Q: The target is a bacterial DUF493 domain-containing protein: MSNENDTQPFCHRKPDIEYPCEWEYRVIGTDQQALIAAIEQACASKNPDINLSNVSSKGKYVSMNVTVTVENEAIRNDIFNQLQQNEAVKMVI

The starting nanobody, numbered sequentially along its chain, is: QLQLVESGGGLVQAGGSMRLSCAASRNIDISLWGWHRQAPGKQRELVAKIYPFGTLYADSVKGRFTISRDNTKNTVYLQMNSLKVEDTAVYYCAARDRYTKAEYWGQGTQVTVSS

Co-folded model of the target and the binder:
């Protein structure tokens, strides 16, 4: 979703998602190795596909894209919550 | 069809070292290598993973095992030091194709650590 504020908020109705499906998270932090560990812990046996997507100027922040197959909404939300609660993760989208 | 071939396994005394190798049969762009192991009567567990940007180790092997790769040989290695009887298992190599996301597994190599 664009971060520009010139568009109205889109309707945030939950789309009809057929499970299992691939879901993508963006995970941001300051310690690359700790981010990898946090992602692997949250996704455990689901074998996530992790890619380095961005490093901020001066290298302070690291952004990673995480793609994982989720079996249902509860698991999708559980992964999000585990990432959000991890001290290494500054933001998860 | 990509095949992964493990080598280097065998019998070693506790406290010893061993290096496993796993070679891909074709030159493809691999985004993730991993080593897993399965001890008798136990579920397969992750040992180590190597990404282009970092590595991950299971807690049980941190400081003792090192994963590395040689892109020119399409090969991943697992250097195992300070081996324990508990490290006895069949070790499996895994690889993920960067573009297709297909995952490949080797047939496994036995590592036996004797006291």
């Amino acid at each position: 979703m664009s971060n520009e504020n010139d568009t109205q908020p889109f309707c945030h109705r939950k789309p009809d998602i057929e499970y299992p499906c691939e879901w993508e998270y963006r995970v941001i932090g300051t310690d690359q190795q700790a981010l990898i560990a946090a992602i692997e812990q949250a996704c455990a046996s689901k074998n996530p596909d992790i890619n380095l997507s961005n490093v901020s100027s001066k290298g302070k922040y690291v952004s990673m894209n995480v793609t994982v197959t989720v079996e249902n909404e509860a698991i999708r939300n559980d992964i999000f919550n585990q990432l959000q609660q991890n001290e290494a993760v500054k933001m998860v989208i | 069809q990509l095949q992964l071939v493990e080598s280097g396994g065998g019998l070693v005394q506790a406290g010893g070292s061993m290096r496993l190798s796993c070679a891909a049969s074709r030159n493809i762009d691999i985004s993730l290598w991993g080593w897993h192991r399965q001890a008798p009567g136990k579920q397969r567990e992750l040992v180590a993973k190597i990404y282009p940007f970092g590595t991950l180790y299971a807690d049980s092997v941190k400081g003792r095992f090192t994963i590395s790769r040689d892109n020119t040989k399409n090969t991943v290695y697992l250097q195992m030091n300070s081996l324990k009887v508990e490290d006895t298992a069949v070790y499996y190599c895994a690889a993920r194709d960067r573009y297709t996301k297909a995952e490949y597994w080797g047939q496994g190599t036995q590592v036996t650590v004797s006291s």

A: All structures and binding effects here are model predictions, and experiments might show something different.

Q: The binder's Arg96, in CDR3, forms a salt bridge with target Asp49 and hydrogen-bonds to Asn47 and the Pro48 backbone. Binder Thr100 has no steady contact. Would R96P+T100Y hurt the binder's grip?

A: Yes, it is predicted to weaken binding, and no reliable pose emerges. Proline lacks arginine's charge and hydrogen-bond donors, a plausible cost, though the two mutations are not separated.

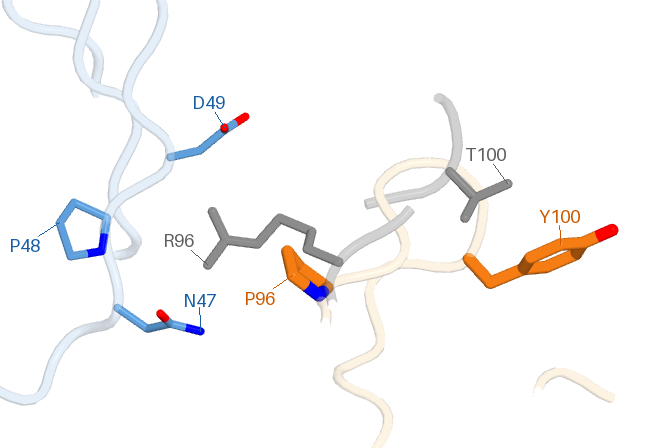
R96P+T100Y is overlaid on the earlier pose near target Asn47, Pro48 and Asp49, with old side chains gray, new ones orange and target residues blue. In every panel, a dashed line is a polar contact in that particular model; a bond that most other predictions lack is treated as absent in the text.

Q: W33Y+R96P pairs the same proline with a change at binder Trp33, a CDR1 residue without lasting target contact. How does it affect the bound state?

A: The modelled bound state is destabilised, and the binder's placement is uncertain. Suspicion falls on the shared R96P, without proof.

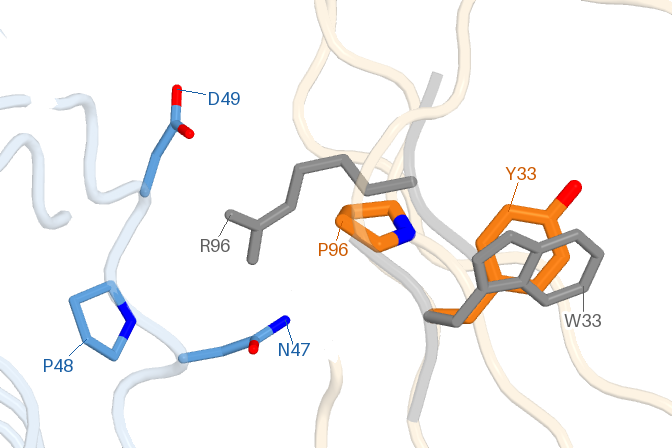
W33Y+R96P is overlaid on the earlier pose beside target Asn47, Pro48 and Asp49.

Q: Binder Leu32, in CDR1, grazes target Asn47. Binder Tyr51, in CDR2, rests against target Ile36 and Ile50 and hydrogen-bonds to Glu40. Is L32M+Y51F+R96T favourable or unfavourable?

A: Unfavourable in the prediction, with no dependable pose. Phenylalanine lacks the hydroxyl for bonding to target Glu40, and threonine cannot replace arginine's salt bridge. Either loss could matter.

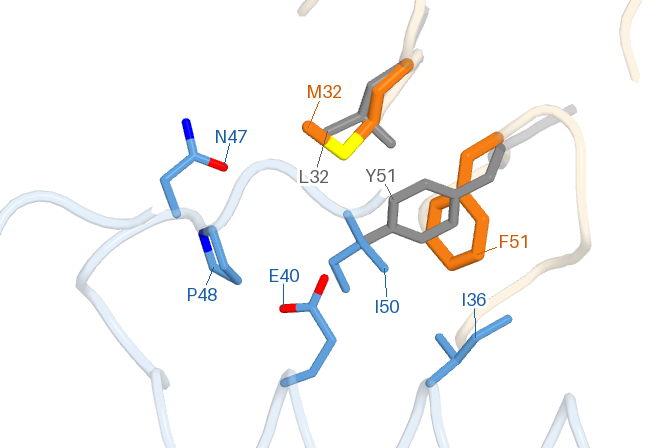
L32M+Y51F is overlaid on the earlier pose near target Ile36, Glu40, Asn47 and Ile50.

Q: Binder Ile28, in CDR1, makes no steady contact. Would I28V loosen the grip?

A: No, predicted binding holds about steady. Valine is a little smaller, similarly hydrophobic and equally uninvolved with the target. The starting design remains the current lead.

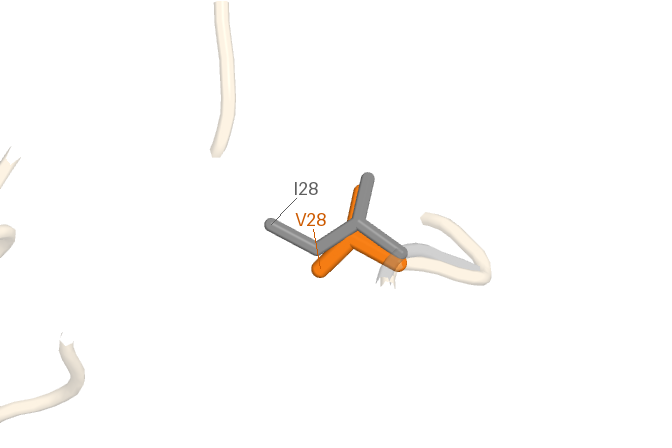
I28V is shown with no target residue close enough to draw.

Q: L32N+T100Y replaces the binder leucine that brushes target Asn47, along with the noncontacting Thr100. How would you characterise its impact?

A: The computed bound state is greatly stabilised, and this becomes the current lead. Binder Asn32 lies against target Asp49 and hydrogen-bonds to the Ile50 backbone, while binder Tyr100 finds no steady partner. A small amide probably suits the backbone groups of this target strand, although neither mutation is tested alone.

The pose also shifts. Binder Ser31 now bonds to target Asp49, binder Lys49 to the target's Pro48 backbone, and binder Leu46 meets target Glu40. Binder Arg96 gives up its salt bridge to target Asp49 and its bonds to Pro48 and the Asn47 side chain.

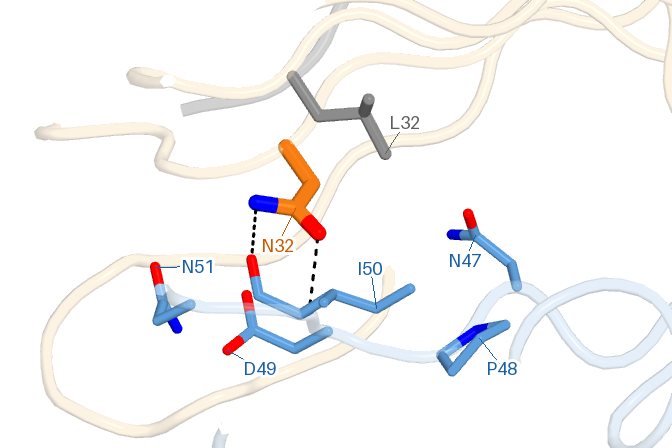
L32N is shown beside target Asn47, Asp49 and Ile50.

Q: Binder Glu103, in CDR3, now hydrogen-bonds to target Thr69 but sits near the like-charged Glu22. Is Y100T+E103T, which also removes the noncontacting tyrosine, favourable or unfavourable?

A: Strongly unfavourable, as modelled. Binder Thr103 touches and hydrogen-bonds to target Asn47, and binder Thr100 has no partner. However, binder Asn32 loses its hold on target Asp49 and Ile50, which may outweigh any relief of charge repulsion.

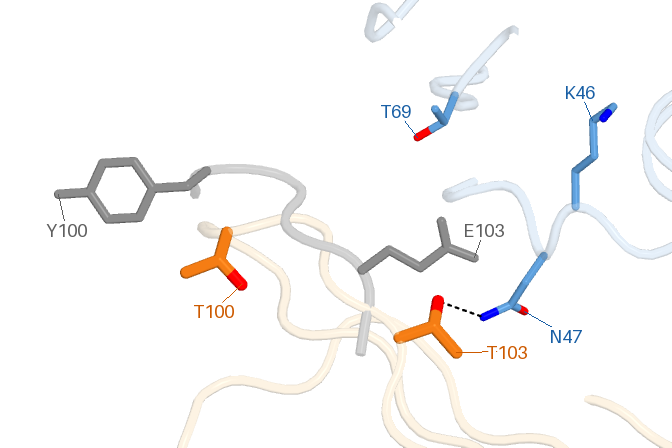
Y100T+E103T is shown with target Lys46, Asn47 and Thr69.

Q: Binder Pro52, in CDR2, only skims target Asn51. Would P52D hurt binding?

A: No, it is predicted to improve it, and it joins the current lead. Aspartate also just skims Asn51, so the contacts do not explain the gain.

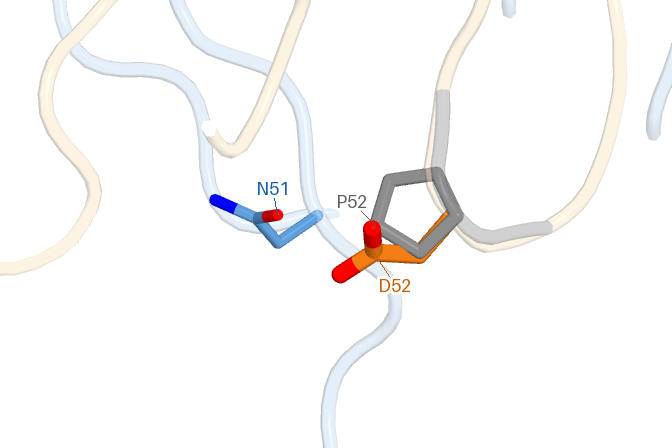
P52D is shown near target Asn51, with the old binder overlaid on the new pose.

Q: Binder Glu103 now lightly touches target Lys46, Asn47 and Thr69, while binder Ile28 remains uninvolved. What does I28V+E103T do to the bound state?

A: It is sharply destabilised in the prediction. Binder Val28 has no steady contact, binder Thr103 rests on target Asn47, and binder Lys101 shifts its packing from target Asp49 to Glu22. Binder Asn32 again loses its strand contacts. Since I28V was neutral earlier, E103T is the likelier cause here.

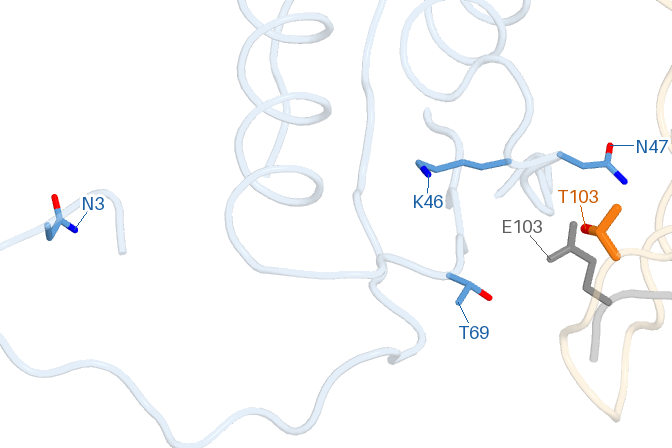
E103T is shown with target Asn3, Lys46, Asn47 and Thr69.

Q: Binder Phe53, in CDR2, nestles among target Gln32, Ile36, Ile50, Asn51, Leu52 and Met64. Binder Arg96 now pairs with target Glu22, bonds to the Asn47 backbone and leans on Asp49. Is F53D+R96L+E103H favourable or unfavourable?

A: Very unfavourable by prediction, with no trustworthy pose. Putting a charged aspartate into a largely hydrophobic patch is probably costly, though the other mutations may contribute.

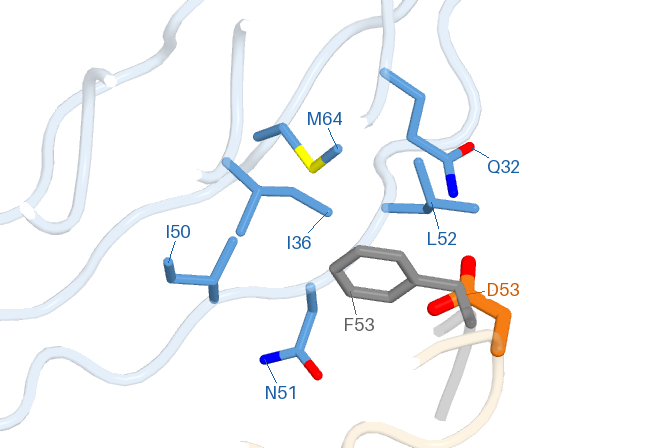
F53D is overlaid on the earlier pose among target Ile36, Ile50, Leu52 and Met64.

Q: Would R96N alone, removing that salt bridge to target Glu22, weaken the grip?

A: No, binding is expected to stay about the same, and the current lead stands. Binder Asn96 still packs against target Asp49 and bonds to both the backbone and side chain of Asn47. Binder Glu103 also gains a bond to that backbone. These bonds may compensate, suggesting that the positive charge is dispensable.

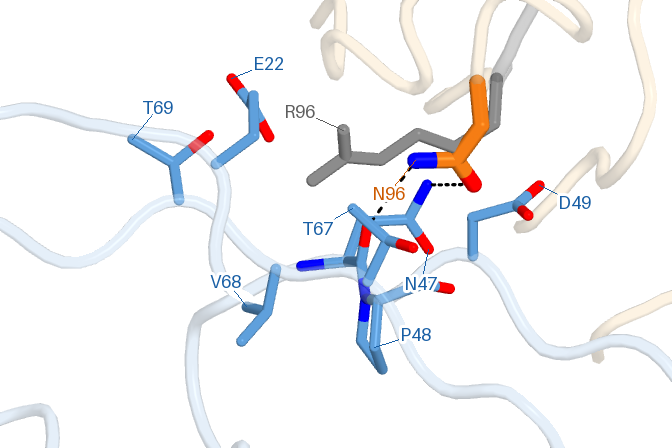
R96N is shown with target Glu22, Asn47 and Asp49.

Q: In the binder's CDR3, Tyr99 and Ala102 lack steady contacts, and Tyr100 just reaches target Phe10. How would you characterise Y99S+Y100T+A102E?

A: The modelled complex is greatly destabilised. None of the new residues engages the target, and binder Lys101 stops packing against target Asp49. That explains little of so large a drop, though altered loop shape might.

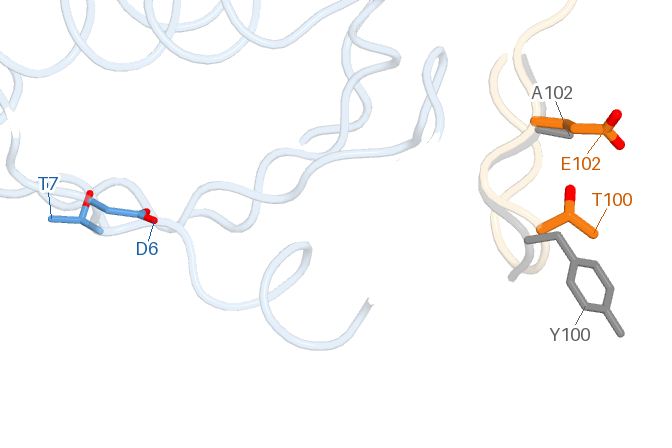
Y100T+A102E is shown with target Asp6 and Thr7.

Q: Binder Asn32 holds target Asp49 and Ile50, binder Ala95 grazes target Asn47, and binder Arg96 pairs with target Glu22. Is N32E+A95D+R96K favourable or unfavourable?

A: Heavily unfavourable in the prediction, and the pose is unresolved. New carboxylates near target Asp49 could be repelled, but no single mutation can be blamed.

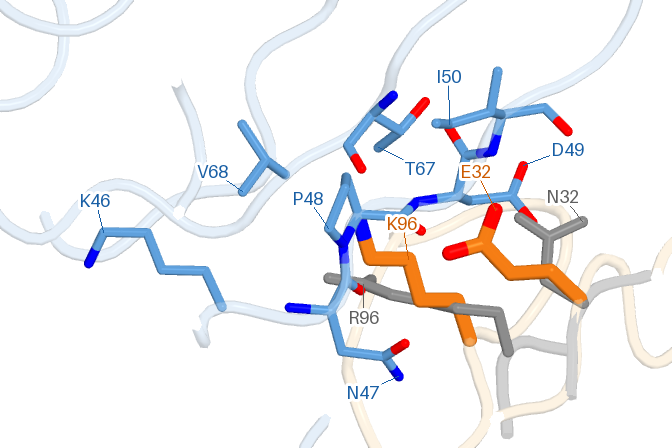
N32E+R96K is overlaid on the earlier pose near target Asn47, Asp49 and Ile50.

Q: I28V+R96P changes the binder's uninvolved Ile28 and the arginine contacting target Glu22, Asn47 and Asp49. Would it hurt the grip?

A: Yes, predicted binding is much weaker. Binder Val28 stays uninvolved, and Pro96 keeps only the packing against target Asp49. The pose shifts, separating binder Leu56 from target Ala37 and costing binder Lys101 its packing and salt bridge with target Asp49. The disturbance appears to spread beyond the mutated site.

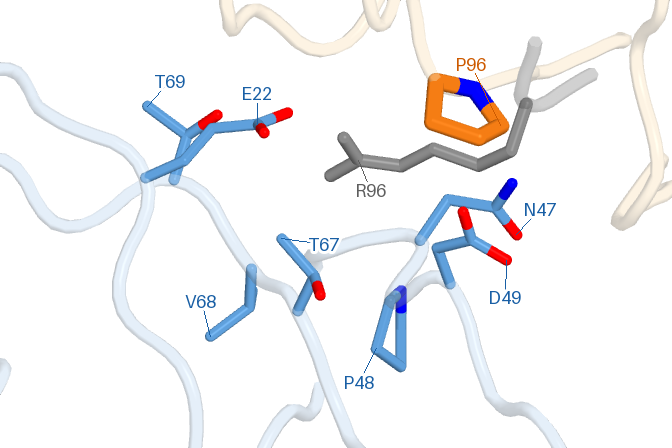
R96P is shown with target Glu22, Asn47 and Asp49.

Q: How does R96P by itself, replacing that same arginine, affect the bound state?

A: The computed bound state is severely destabilised, with no convincing pose. This isolates proline as harmful in the current lead, perhaps because it restricts the backbone and cannot donate the hydrogen bonds that arginine and asparagine offer.

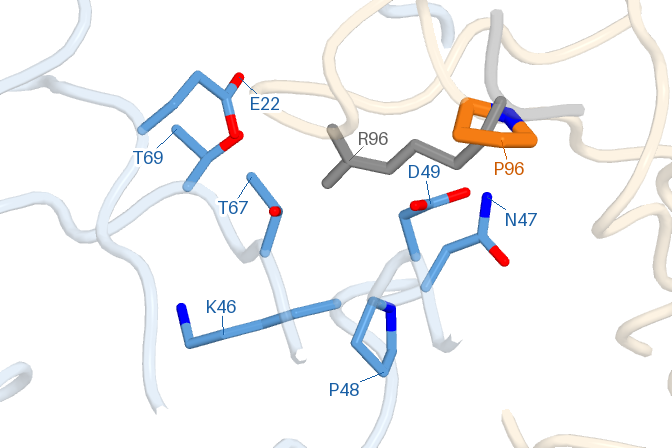
R96P is overlaid on the earlier pose near target Glu22, Asn47 and Asp49.

Q: Binder Asn32 bonds to the target's Ile50 backbone, binder Gly54 in CDR2 has no steady partner, and binder Glu103 brushes target Lys46, Asn47 and Thr69. Is N32L+G54L+E103D favourable or unfavourable?

A: Strongly unfavourable as predicted, with no settled placement. Leucine cannot reproduce asparagine's side-chain hydrogen bonding, and replacing glycine may strain the loop, but the effects are entangled.

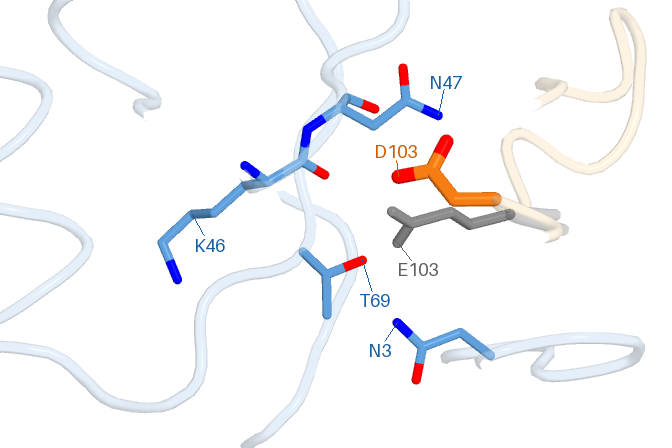
E103D is overlaid on the earlier pose near target Lys46, Asn47 and Thr69.

Q: R96P+Y99V+E103T replaces the binder arginine paired with target Glu22, the noncontacting Tyr99 and the lightly touching Glu103. Would it hurt binding?

A: No, it is predicted to improve it, and this becomes the current lead. Binder Pro96 rests on target Asp49, while binder Val99 makes no steady contact and Thr103 keeps the same light touches. Binder Asn32 gains hydrogen bonds to target Asn47 and Asp49, plus packing against Ile50. In exchange, binder Ser31 and Lys101 lose contacts with target Asp49, and binder Lys49 loses its bond to target Asn47.

R96P is harmful alone, and E103T appears in much poorer variants, so these mutations seem to depend on one another. Together they may reshape CDR3 so that binder Asn32 sits better.

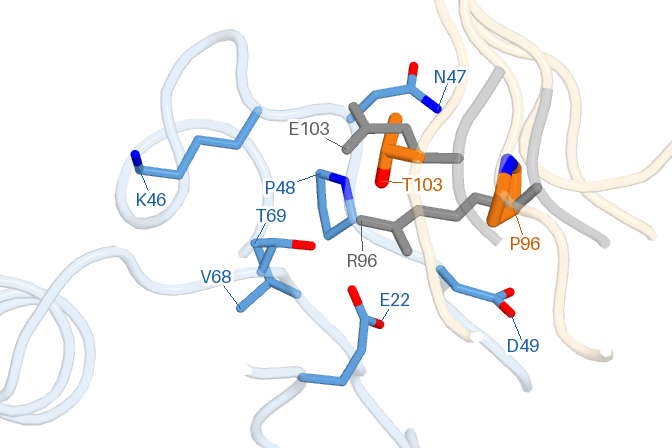
R96P+E103T is shown with target Glu22, Lys46, Asn47, Asp49 and Thr69.

Q: Which design is best overall?

A: The one carrying L32N+P52D+R96P+Y99V+T100Y+E103T, predicted to be far better than the start, with a confidently modelled interface: QLQLVESGGGLVQAGGSMRLSCAASRNIDISNWGWHRQAPGKQRELVAKIYDFGTLYADSVKGRFTISRDNTKNTVYLQMNSLKVEDTAVYYCAAPDRVYKATYWGQGTQVTVSS

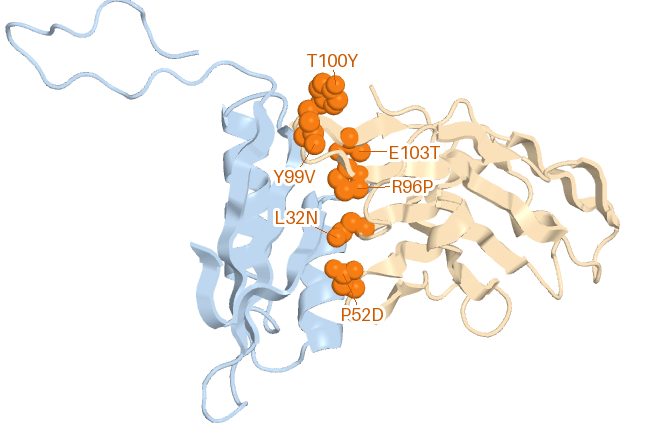
The final complex shows the target in pale blue and the binder in pale orange, with side chains that differ from the start as orange spheres.

Q: What does this target want from a binder?

A: The predictions favour aromatics on its hydrophobic patch: binder Phe53 against target Ile36, Ile50, Leu52 and Met64, and binder Tyr51 alongside, hydrogen-bonding to target Glu40. That glutamate also takes a salt bridge from binder Lys49 and packing from Leu46 and Leu56.

Along the target's stretch from Ser45 to Asn51, they favour well-placed polar partners. Binder Asn32 supplies a small neutral amide for target Asp49 and the Ile50 backbone, and binder Arg98 a positive charge for Asp49. The binder's framework helps, with His36 and Arg44 bonding to target Ser45, and His36 and Trp105 lying against target Asn47.

They also favour aspartate at binder position 52, for unclear reasons. Position 96 accepts arginine or asparagine, but proline succeeds only alongside Y99V+E103T. Variants that put acids at binder positions 32, 53 or 95, strip Tyr51's hydroxyl or revert Tyr100 all fare worse in the predictions, so those changes look best avoided, though each is seen only in combination.